# Mutations in a nanobody designed against 7,8-dihydroneopterin aldolase

Target, bacterial 7,8-dihydroneopterin aldolase: MEAKLKLENIEIYAYHGCLEHERKVGNRFRVDFECVYPALSAATSDNLQDALDYSQIYALITREMAQSSNLLENVTYRILNAVRNEFPLITNASVTVAKYNPPLGGQVFASSITMSF

Starting nanobody (both chains are numbered sequentially): DVQLVESGGGLVQPGGSLRLSCAASGRTLSDYTVGWFRQAPGKEREFVVAIYWNGRTFDAVSLEGRFTISRDNAKNTVYLQINSLRPEDTAVYYCASGSGPRSFRRPRPEGFDYWGQGTLVTVSS

Modelled complex:
Amino acid sequence: MEAKLKLENIEIYAYHGCLEHERKVGNRFRVDFECVYPALSAATSDNLQDALDYSQIYALITREMAQSSNLLENVTYRILNAVRNEFPLITNASVTVAKYNPPLGGQVFASSITMSF
Amino acid sequence: DVQLVESGGGLVQPGGSLRLSCAASGRTLSDYTVGWFRQAPGKEREFVVAIYWNGRTFDAVSLEGRFTISRDNAKNTVYLQINSLRPEDTAVYYCASGSGPRSFRRPRPEGFDYWGQGTLVTVSS
């Protein structure tokens, strides 16, 4: 029996971007994460030790977001790769990283990249 | 008490194969992550391959798929099949059982509370 775990609307201030002011001043980012994992043991035992610990996933996300990247693809890939390496039983996962108010010369709410495995 | 006993080590020629066994008592291995680790002379203990409670396996990428883990639940025994042996595979091989049932974390030595005494594999040069 598989379940989907989601961490929605993680708001993080970070310094990703190619422009000097982006890397010095920073911006607001949103991260959305979801994955599929085997949940039967946790569902039947009601034991925290049997569950996929989403706080550990949140820690990986915040760690990778704290490391500045030029491209959204790079940080999104690093998050996805960190999760894959740490939790081998996750068979499917998706990460979206969005930058608010991207510096495009116009009014754009966000630019975002979604990657999956 | 939990006891893990490895067997099957020995001297082999390069390119050969070997199968190690890890028999357990005091714990049902199919409820835990079971891993194989190895330690070469002068080196730190390193992860080789593991099998999770649900039968999924995870191996070290650097070993190029030459190491395969399997489990026989009726015998409460885990096996390590080593193929295409190389001189750098010379090490003491340890079987280990995880600290808690059904962990999702990648295998690390700190996540294992019961260890066998090890079995030596020597690959002639």
């Amino acid at each position: 029996m598989e379940a989907k775990l989601k961490l929605e609307n993680i708001e993080i201030y970070a310094y990703h971007g190619c422009l000097e002011h982006e890397r010095k001043v920073g911006n607001r980012f949103r991260v959305d994460f979801e994955c599929v994992y085997p949940a039967l043991s946790a569902a039947t035992s009601d034991n925290l030790q049997d569950a996929l610990d989403y706080s550990q996933i949140y820690a990986l996300i915040t760690r990778e977001m704290a490391q500045s990247s030029n491209l959204l693809e790079n940080v999104t890939y690093r998050i996805l790769n960190a999760v894959r390496n740490e939790f081998p039983l996750i068979t499917n996962a998706s990460v979206t990283v969005a930058k608010y108010n991207p510096p495009l010369g116009g009014q754009v709410f966000a630019s975002s990249i979604t990657m999956s495995f | 008490d939990v006891q893990l006993v490895e067997s099957g080590g020995g001297l082999v020629q390069p390119g050969g194969s070997l199968r190690l066994s890890c028999a357990a008592s005091g714990r049902t291995l199919s409820d835990y992550t079971v891993g194989w680790f190895r330690q070469a002379p002068g080196k730190e203990r390193e992860f080789v391959v593991a099998i999770y409670w649900n039968g999924r396996t995870f191996d070290a990428v650097s070993l190029e798929g030459r190491f395969t883990i399997s489990r026989d639940n009726a015998k409460n025994t885990v096996y390590l099949q080593i193929n295409s042996l190389r001189p750098e595979d010379t090490a003491v091989y340890y079987c280990a059982s995880g600290s808690g049932p059904r962990s999702f974390r990648r295998p690390r030595p700190e996540g294992f509370d019961y260890w066998g005494q090890g079995t030596l594999v020597t690959v002639s040069s």

All structures and binding outcomes here are computed predictions, not measurements.

## F104→Y

In the binder's CDR3, F104 rests against target residues Y37, P38, A51, L52 and L89. The tyrosine candidate is predicted to bind better and becomes the current lead. Its ring keeps all five contacts and adds a hydrogen bond to the P38 backbone, probably through the new hydroxyl.

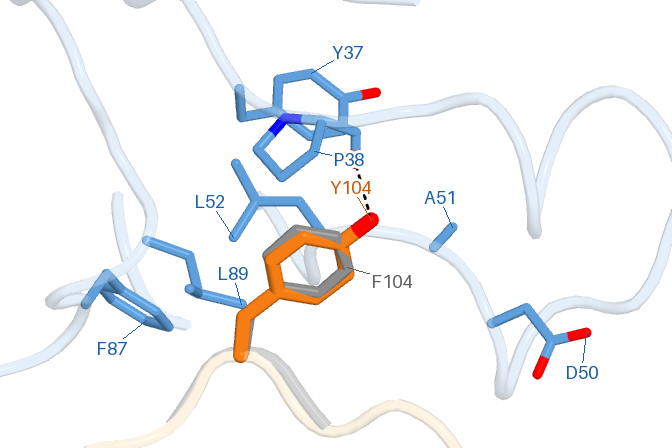
F104→Y beside target Y37, P38, L52 and L89, with the old side chain gray, the new orange and target residues blue. The close-ups each come from a single predicted structure, whose polar contacts are dashed; some don't hold up in repeat predictions, and the text doesn't count them.

## Y52→F, F58→P and R105→K

In CDR2, Y52 touches target L89 and F58 touches target P88. In CDR3, R105 hydrogen-bonds to target Q56, contacts F87 and forms a salt bridge with E86. The triple mutant is expected to associate far less readily and is discarded. It cannot be placed reliably on the target, and no single mutation can be blamed.

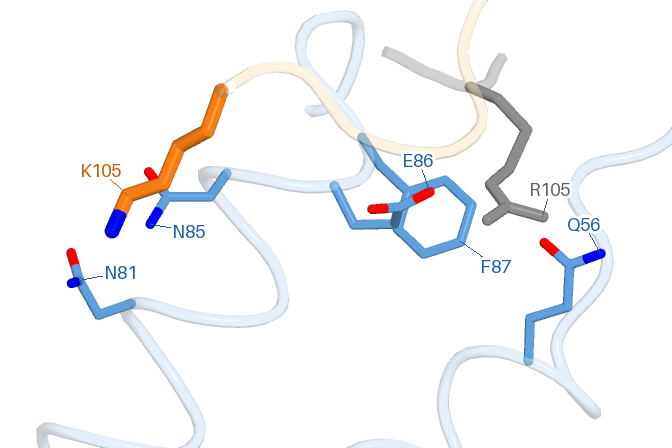
R105→K near target Q56, E86 and F87, overlaid on the earlier design's pose.

## P101→G

CDR3 residue P101 only grazes target Q49 and D50. With glycine, predicted binding goes up, and this candidate becomes the current lead. G101 makes no lasting contact, so contacts do not explain the gain; a more flexible backbone may help the loop settle.

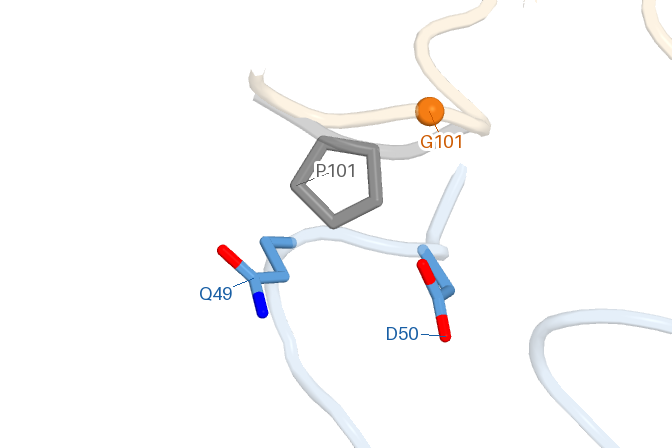
P101→G beside target Q49 and D50.

## R105→N

The binder's R105 reaches target Q56, E86 and F87. With asparagine here, binding is likely to be comparable, and the current lead stands. N105 hydrogen-bonds to both Q56 and E86 and still touches F87, suggesting that a neutral amide can substitute for the salt bridge.

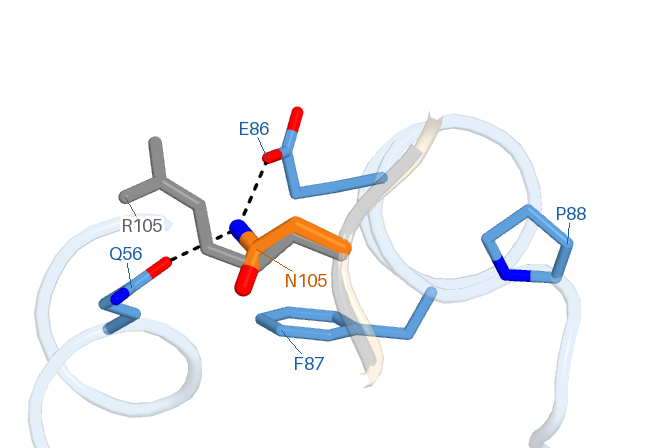
R105→N among target Q56, E86 and F87.

## Y104→P

The binder's Y104 covers the largely hydrophobic target patch around P38 and L52. The modeled complex suggests that proline loosens binding, so tyrosine stays. P104 retains A51, L52 and L89 but loses Y37 and P38, including the hydrogen bond, presumably because it is too short. A new contact between binder R106 and target N85 does not compensate.

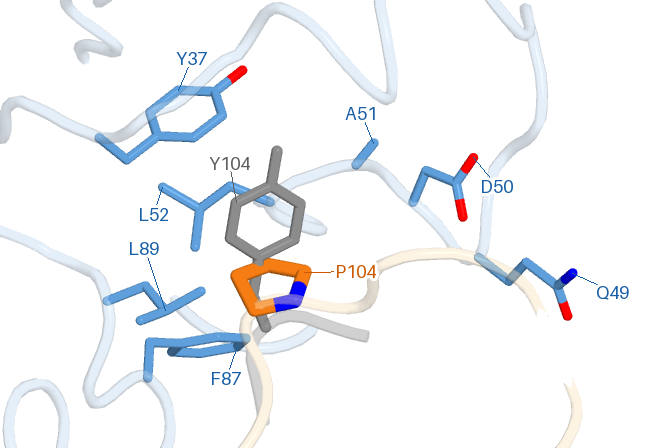
Y104→P near target Y37, A51, L52 and L89.

## Y104→N and R106→K

Y104 fills that same patch, while the binder's R106 touches target P88 and holds E86 through a salt bridge and a backbone hydrogen bond. This pair counts as a large predicted loss and is dropped. No dependable pose emerges. A small polar amide plausibly suits the patch poorly, although the lysine may also contribute.

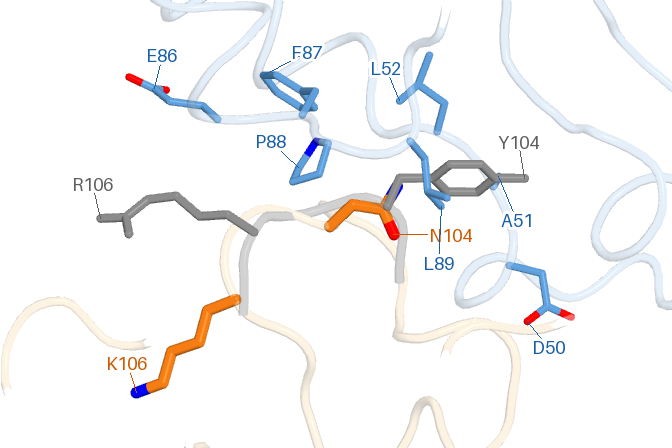
Y104→N and R106→K near target L52, E86, P88 and L89.

## F58→Y and R102→K

The binder's F58 lies against target P88, and its R102 hydrogen-bonds to target S41 and touches D50. The double mutant is predicted to associate more readily and becomes the current lead. Y58 keeps the P88 contact. K102 rests on S41 and D50 while its backbone hydrogen-bonds to D50 and the Q49 backbone, and binder W53 now hydrogen-bonds to S41. This richer network may explain the gain, but neither mutation is tested alone.

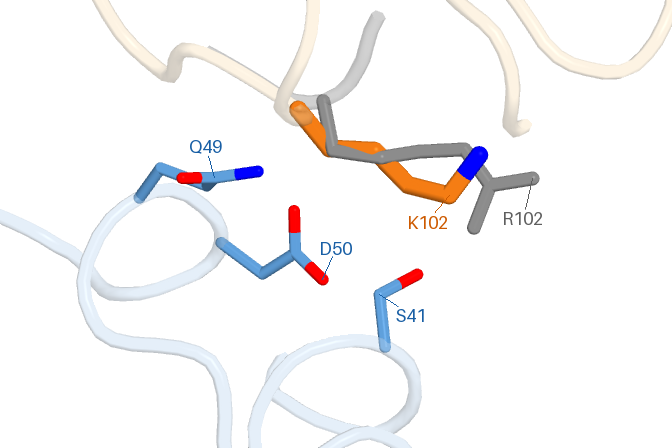
R102→K beside target S41, Q49 and D50.

## Y52→S

The binder's Y52 leans on target L89. With serine, predicted binding falls sharply, and the mutation is rejected. The candidate has no trustworthy pose, suggesting that tyrosine matters more than its modest contact implies, perhaps by supporting neighboring binder residues.

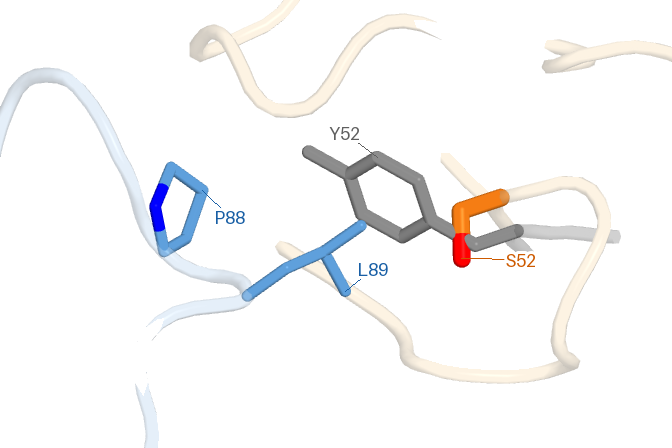
Y52→S near target P88 and L89.

## P109→E

CDR3 residue P109 has no persistent contact with the target. With glutamate, binding is expected to be about the same, and the current lead is retained. E109 also stays clear of the target, which probably explains why the added charge matters little.

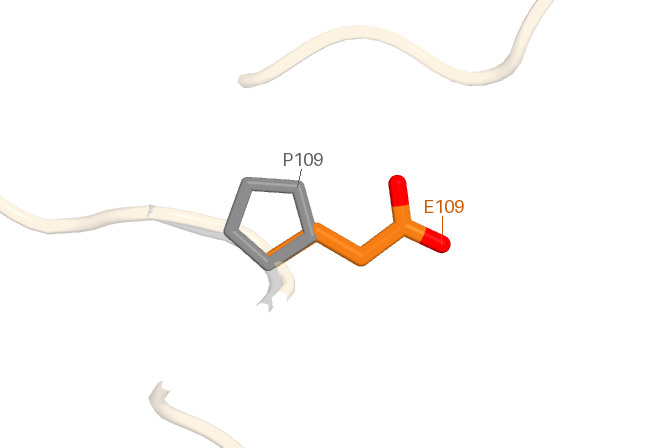
P109→E, with no target residue close enough to draw.

## G101→Y and R105→K

The binder's G101 at most brushes target Q49 and D50, while R105 engages target Q56, E86 and F87. The model suggests that these mutations greatly loosen binding, and neither is kept. K105 preserves the salt bridge but loses the Q56 hydrogen bond, and Y101 gains no real contact. Binder W53 and K102 lose their S41 contacts, and K102 its bond to Q49. Tyrosine may distort the loop, though the two effects cannot be separated.

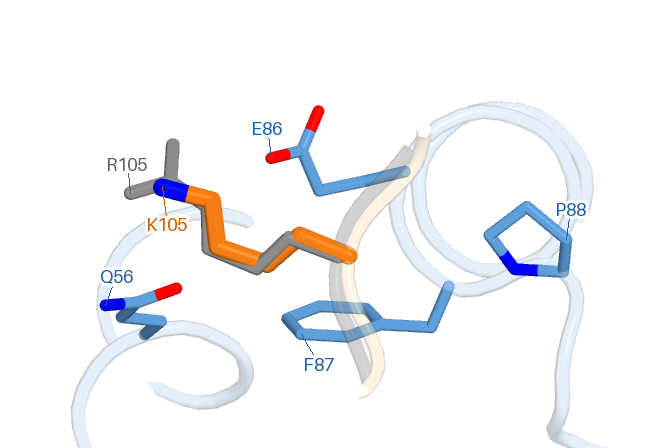
R105→K among target Q56, E86 and F87.

## Y52→W and R56→Y

Both CDR2 residues touch target L89, and R56 also hydrogen-bonds to the target's P88 backbone. The pair is judged a large loss for predicted binding and is set aside. Both new rings contact P88 and L89, and Y56 retains the hydrogen bond, so the contacts do not account for the result.

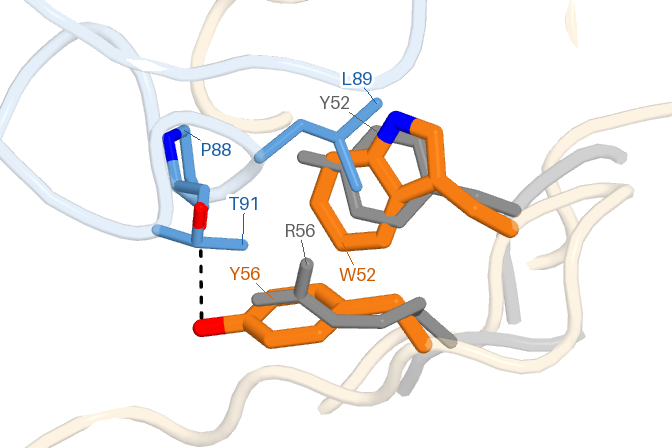
Y52→W and R56→Y beside target P88 and L89.

## R56→V, Y104→F and R106→S

The binder's R56 and Y104 hydrogen-bond to the target backbone at P88 and P38, respectively, and R106 pairs with target E86. This candidate is expected to associate far less readily and is not carried forward. Both hydrogen bonds and the salt bridge disappear, although S106 keeps its backbone bond to E86. Binder R108 also loses its E86 salt bridge, and W53 and K102 release S41. Together these losses probably outweigh a new hydrogen bond from binder Y58 to the target's N85 backbone.

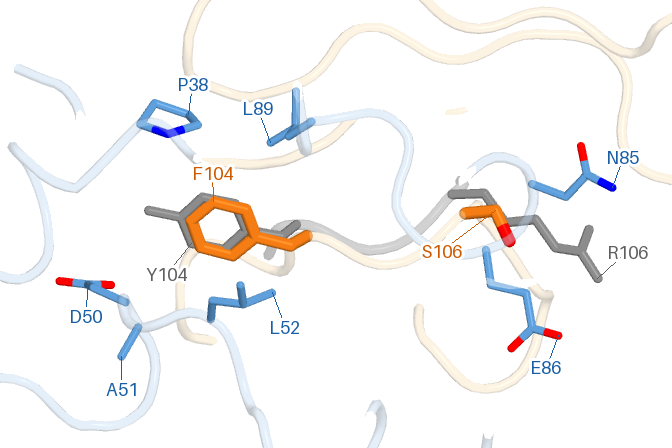
Y104→F and R106→S near target P38, L52, E86 and L89.

## Y52→R

Here the binder's Y52, against target L89, gives way to arginine. Predicted binding drops steeply, so tyrosine remains. No reliable pose is found, and a flexible, charged chain seems a poor replacement for a ring beside leucine.

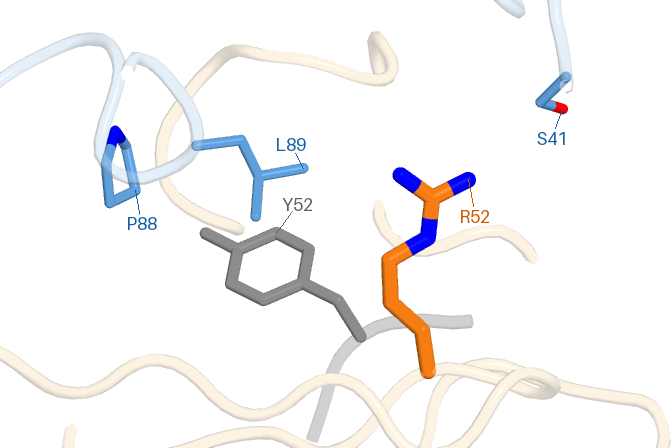
Y52→R near target S41, P88 and L89.

## R56→Q, R105→S and R108→K

The binder's R56 contacts target P88 and L89, R105 engages Q56, E86 and F87, and R108 forms a salt bridge with E86. With all three mutations, binding is likely to be poorer, and the current lead holds. K108 keeps its salt bridge, while the binder's new Q56 touches L89 but loses the P88 hydrogen bond. S105 only skims the target, so its short reach is a plausible, unproven cause.

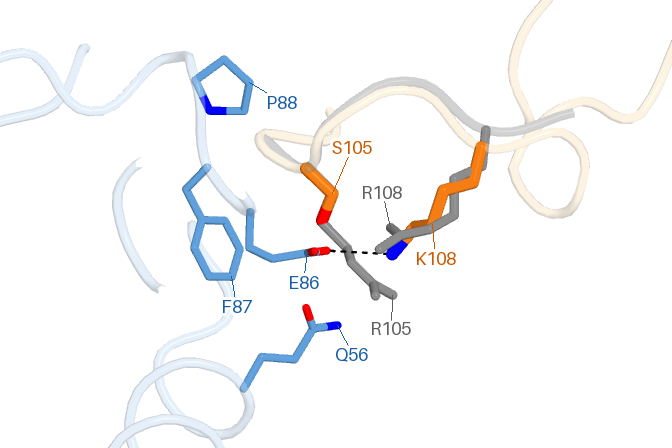
R105→S and R108→K near target Q56, E86 and F87.

## Y32→D, R56→V and R105→N

Y32, in CDR1, has no stable target contact. R56 contacts target P88 and L89, and R105 engages target Q56, E86 and F87. The modeled complex suggests tighter binding, and this candidate becomes the current lead. D32 stays off the target, V56 keeps only L89, and N105 hydrogen-bonds to Q56 and E86 while touching F87. R105→N alone was neutral in an earlier background, and the contacts leave this gain unexplained.

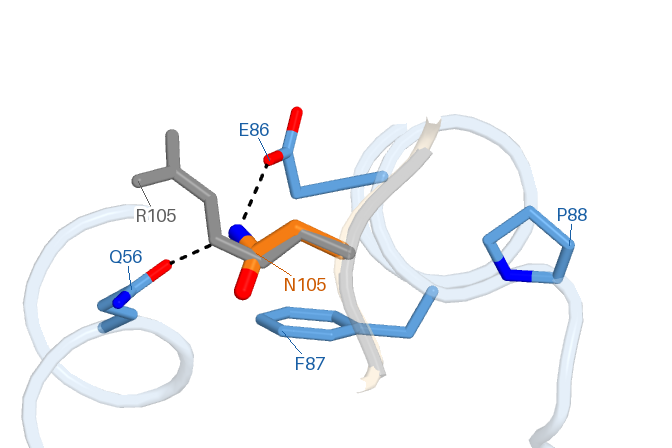
R105→N beside target Q56, E86 and F87.

## W53→S and K102→R

In CDR2, W53 hydrogen-bonds to target S41 and rests on L89, while CDR3's K102 engages S41, Q49 and D50. This pair amounts to a large predicted loss and is discarded. S53 merely grazes target P38, and R102 makes no lasting contact. Since arginine at 102 reached the target in earlier designs, losing tryptophan is the likelier cause, though it is not isolated.

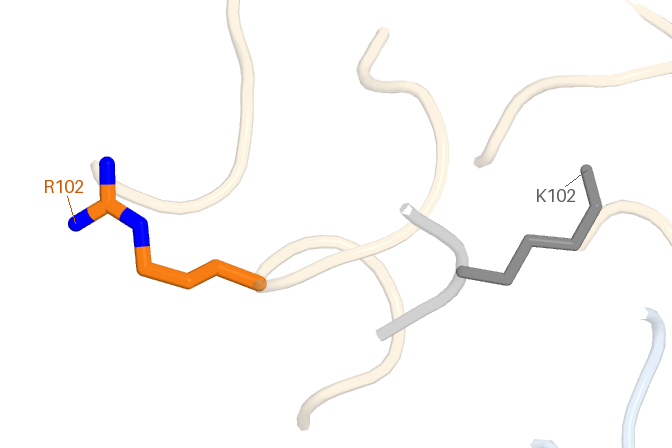
K102→R, with the old binder overlaid on the new pose and no target residue close enough to draw.

## The final design

The best design carries Y32→D, R56→V, F58→Y, P101→G, R102→K, F104→Y and R105→N. It is predicted to bind far better than the starting nanobody, with a confidently modeled interface.

Final sequence: DVQLVESGGGLVQPGGSLRLSCAASGRTLSDDTVGWFRQAPGKEREFVVAIYWNGVTYDAVSLEGRFTISRDNAKNTVYLQINSLRPEDTAVYYCASGSGGKSYNRPRPEGFDYWGQGTLVTVSS

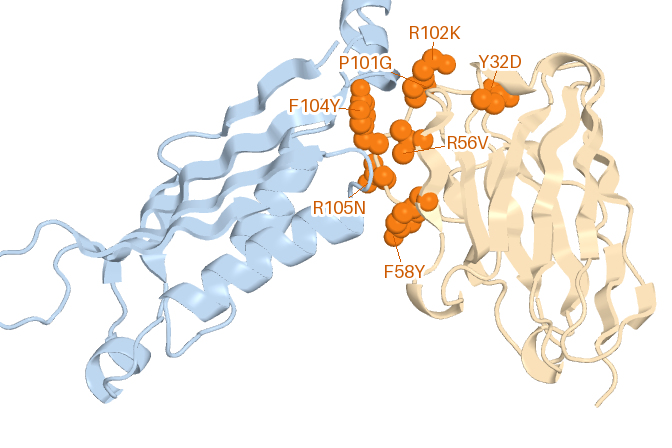
The final complex, with the target pale blue, the binder pale orange and side chains that differ from the start as orange spheres.

## What this target wants from a binder

The predictions favor tyrosine at binder position 104, covering target Y37, P38, A51, L52 and L89 and hydrogen-bonding to the P38 backbone. In CDR2 they favor Y52, W53 and Y58 against target P88 and L89, with valine sufficient at 56.

Polar contacts flank this hydrophobic surface. On one side, binder K102, preceded by a flexible glycine, engages target S41, Q49 and D50, with W53 also bonding to S41. On the other, binder R106 and R108 pair with target E86, while position 105 suits asparagine or arginine, both able to reach target Q56 and E86.

The predictions most clearly disfavor replacing Y52 or shrinking Y104. Candidates with a bulky residue at 101, serine at 53, lysine or serine at 105, or a replacement for R106 also fare worse, although each carries other mutations that may share the blame.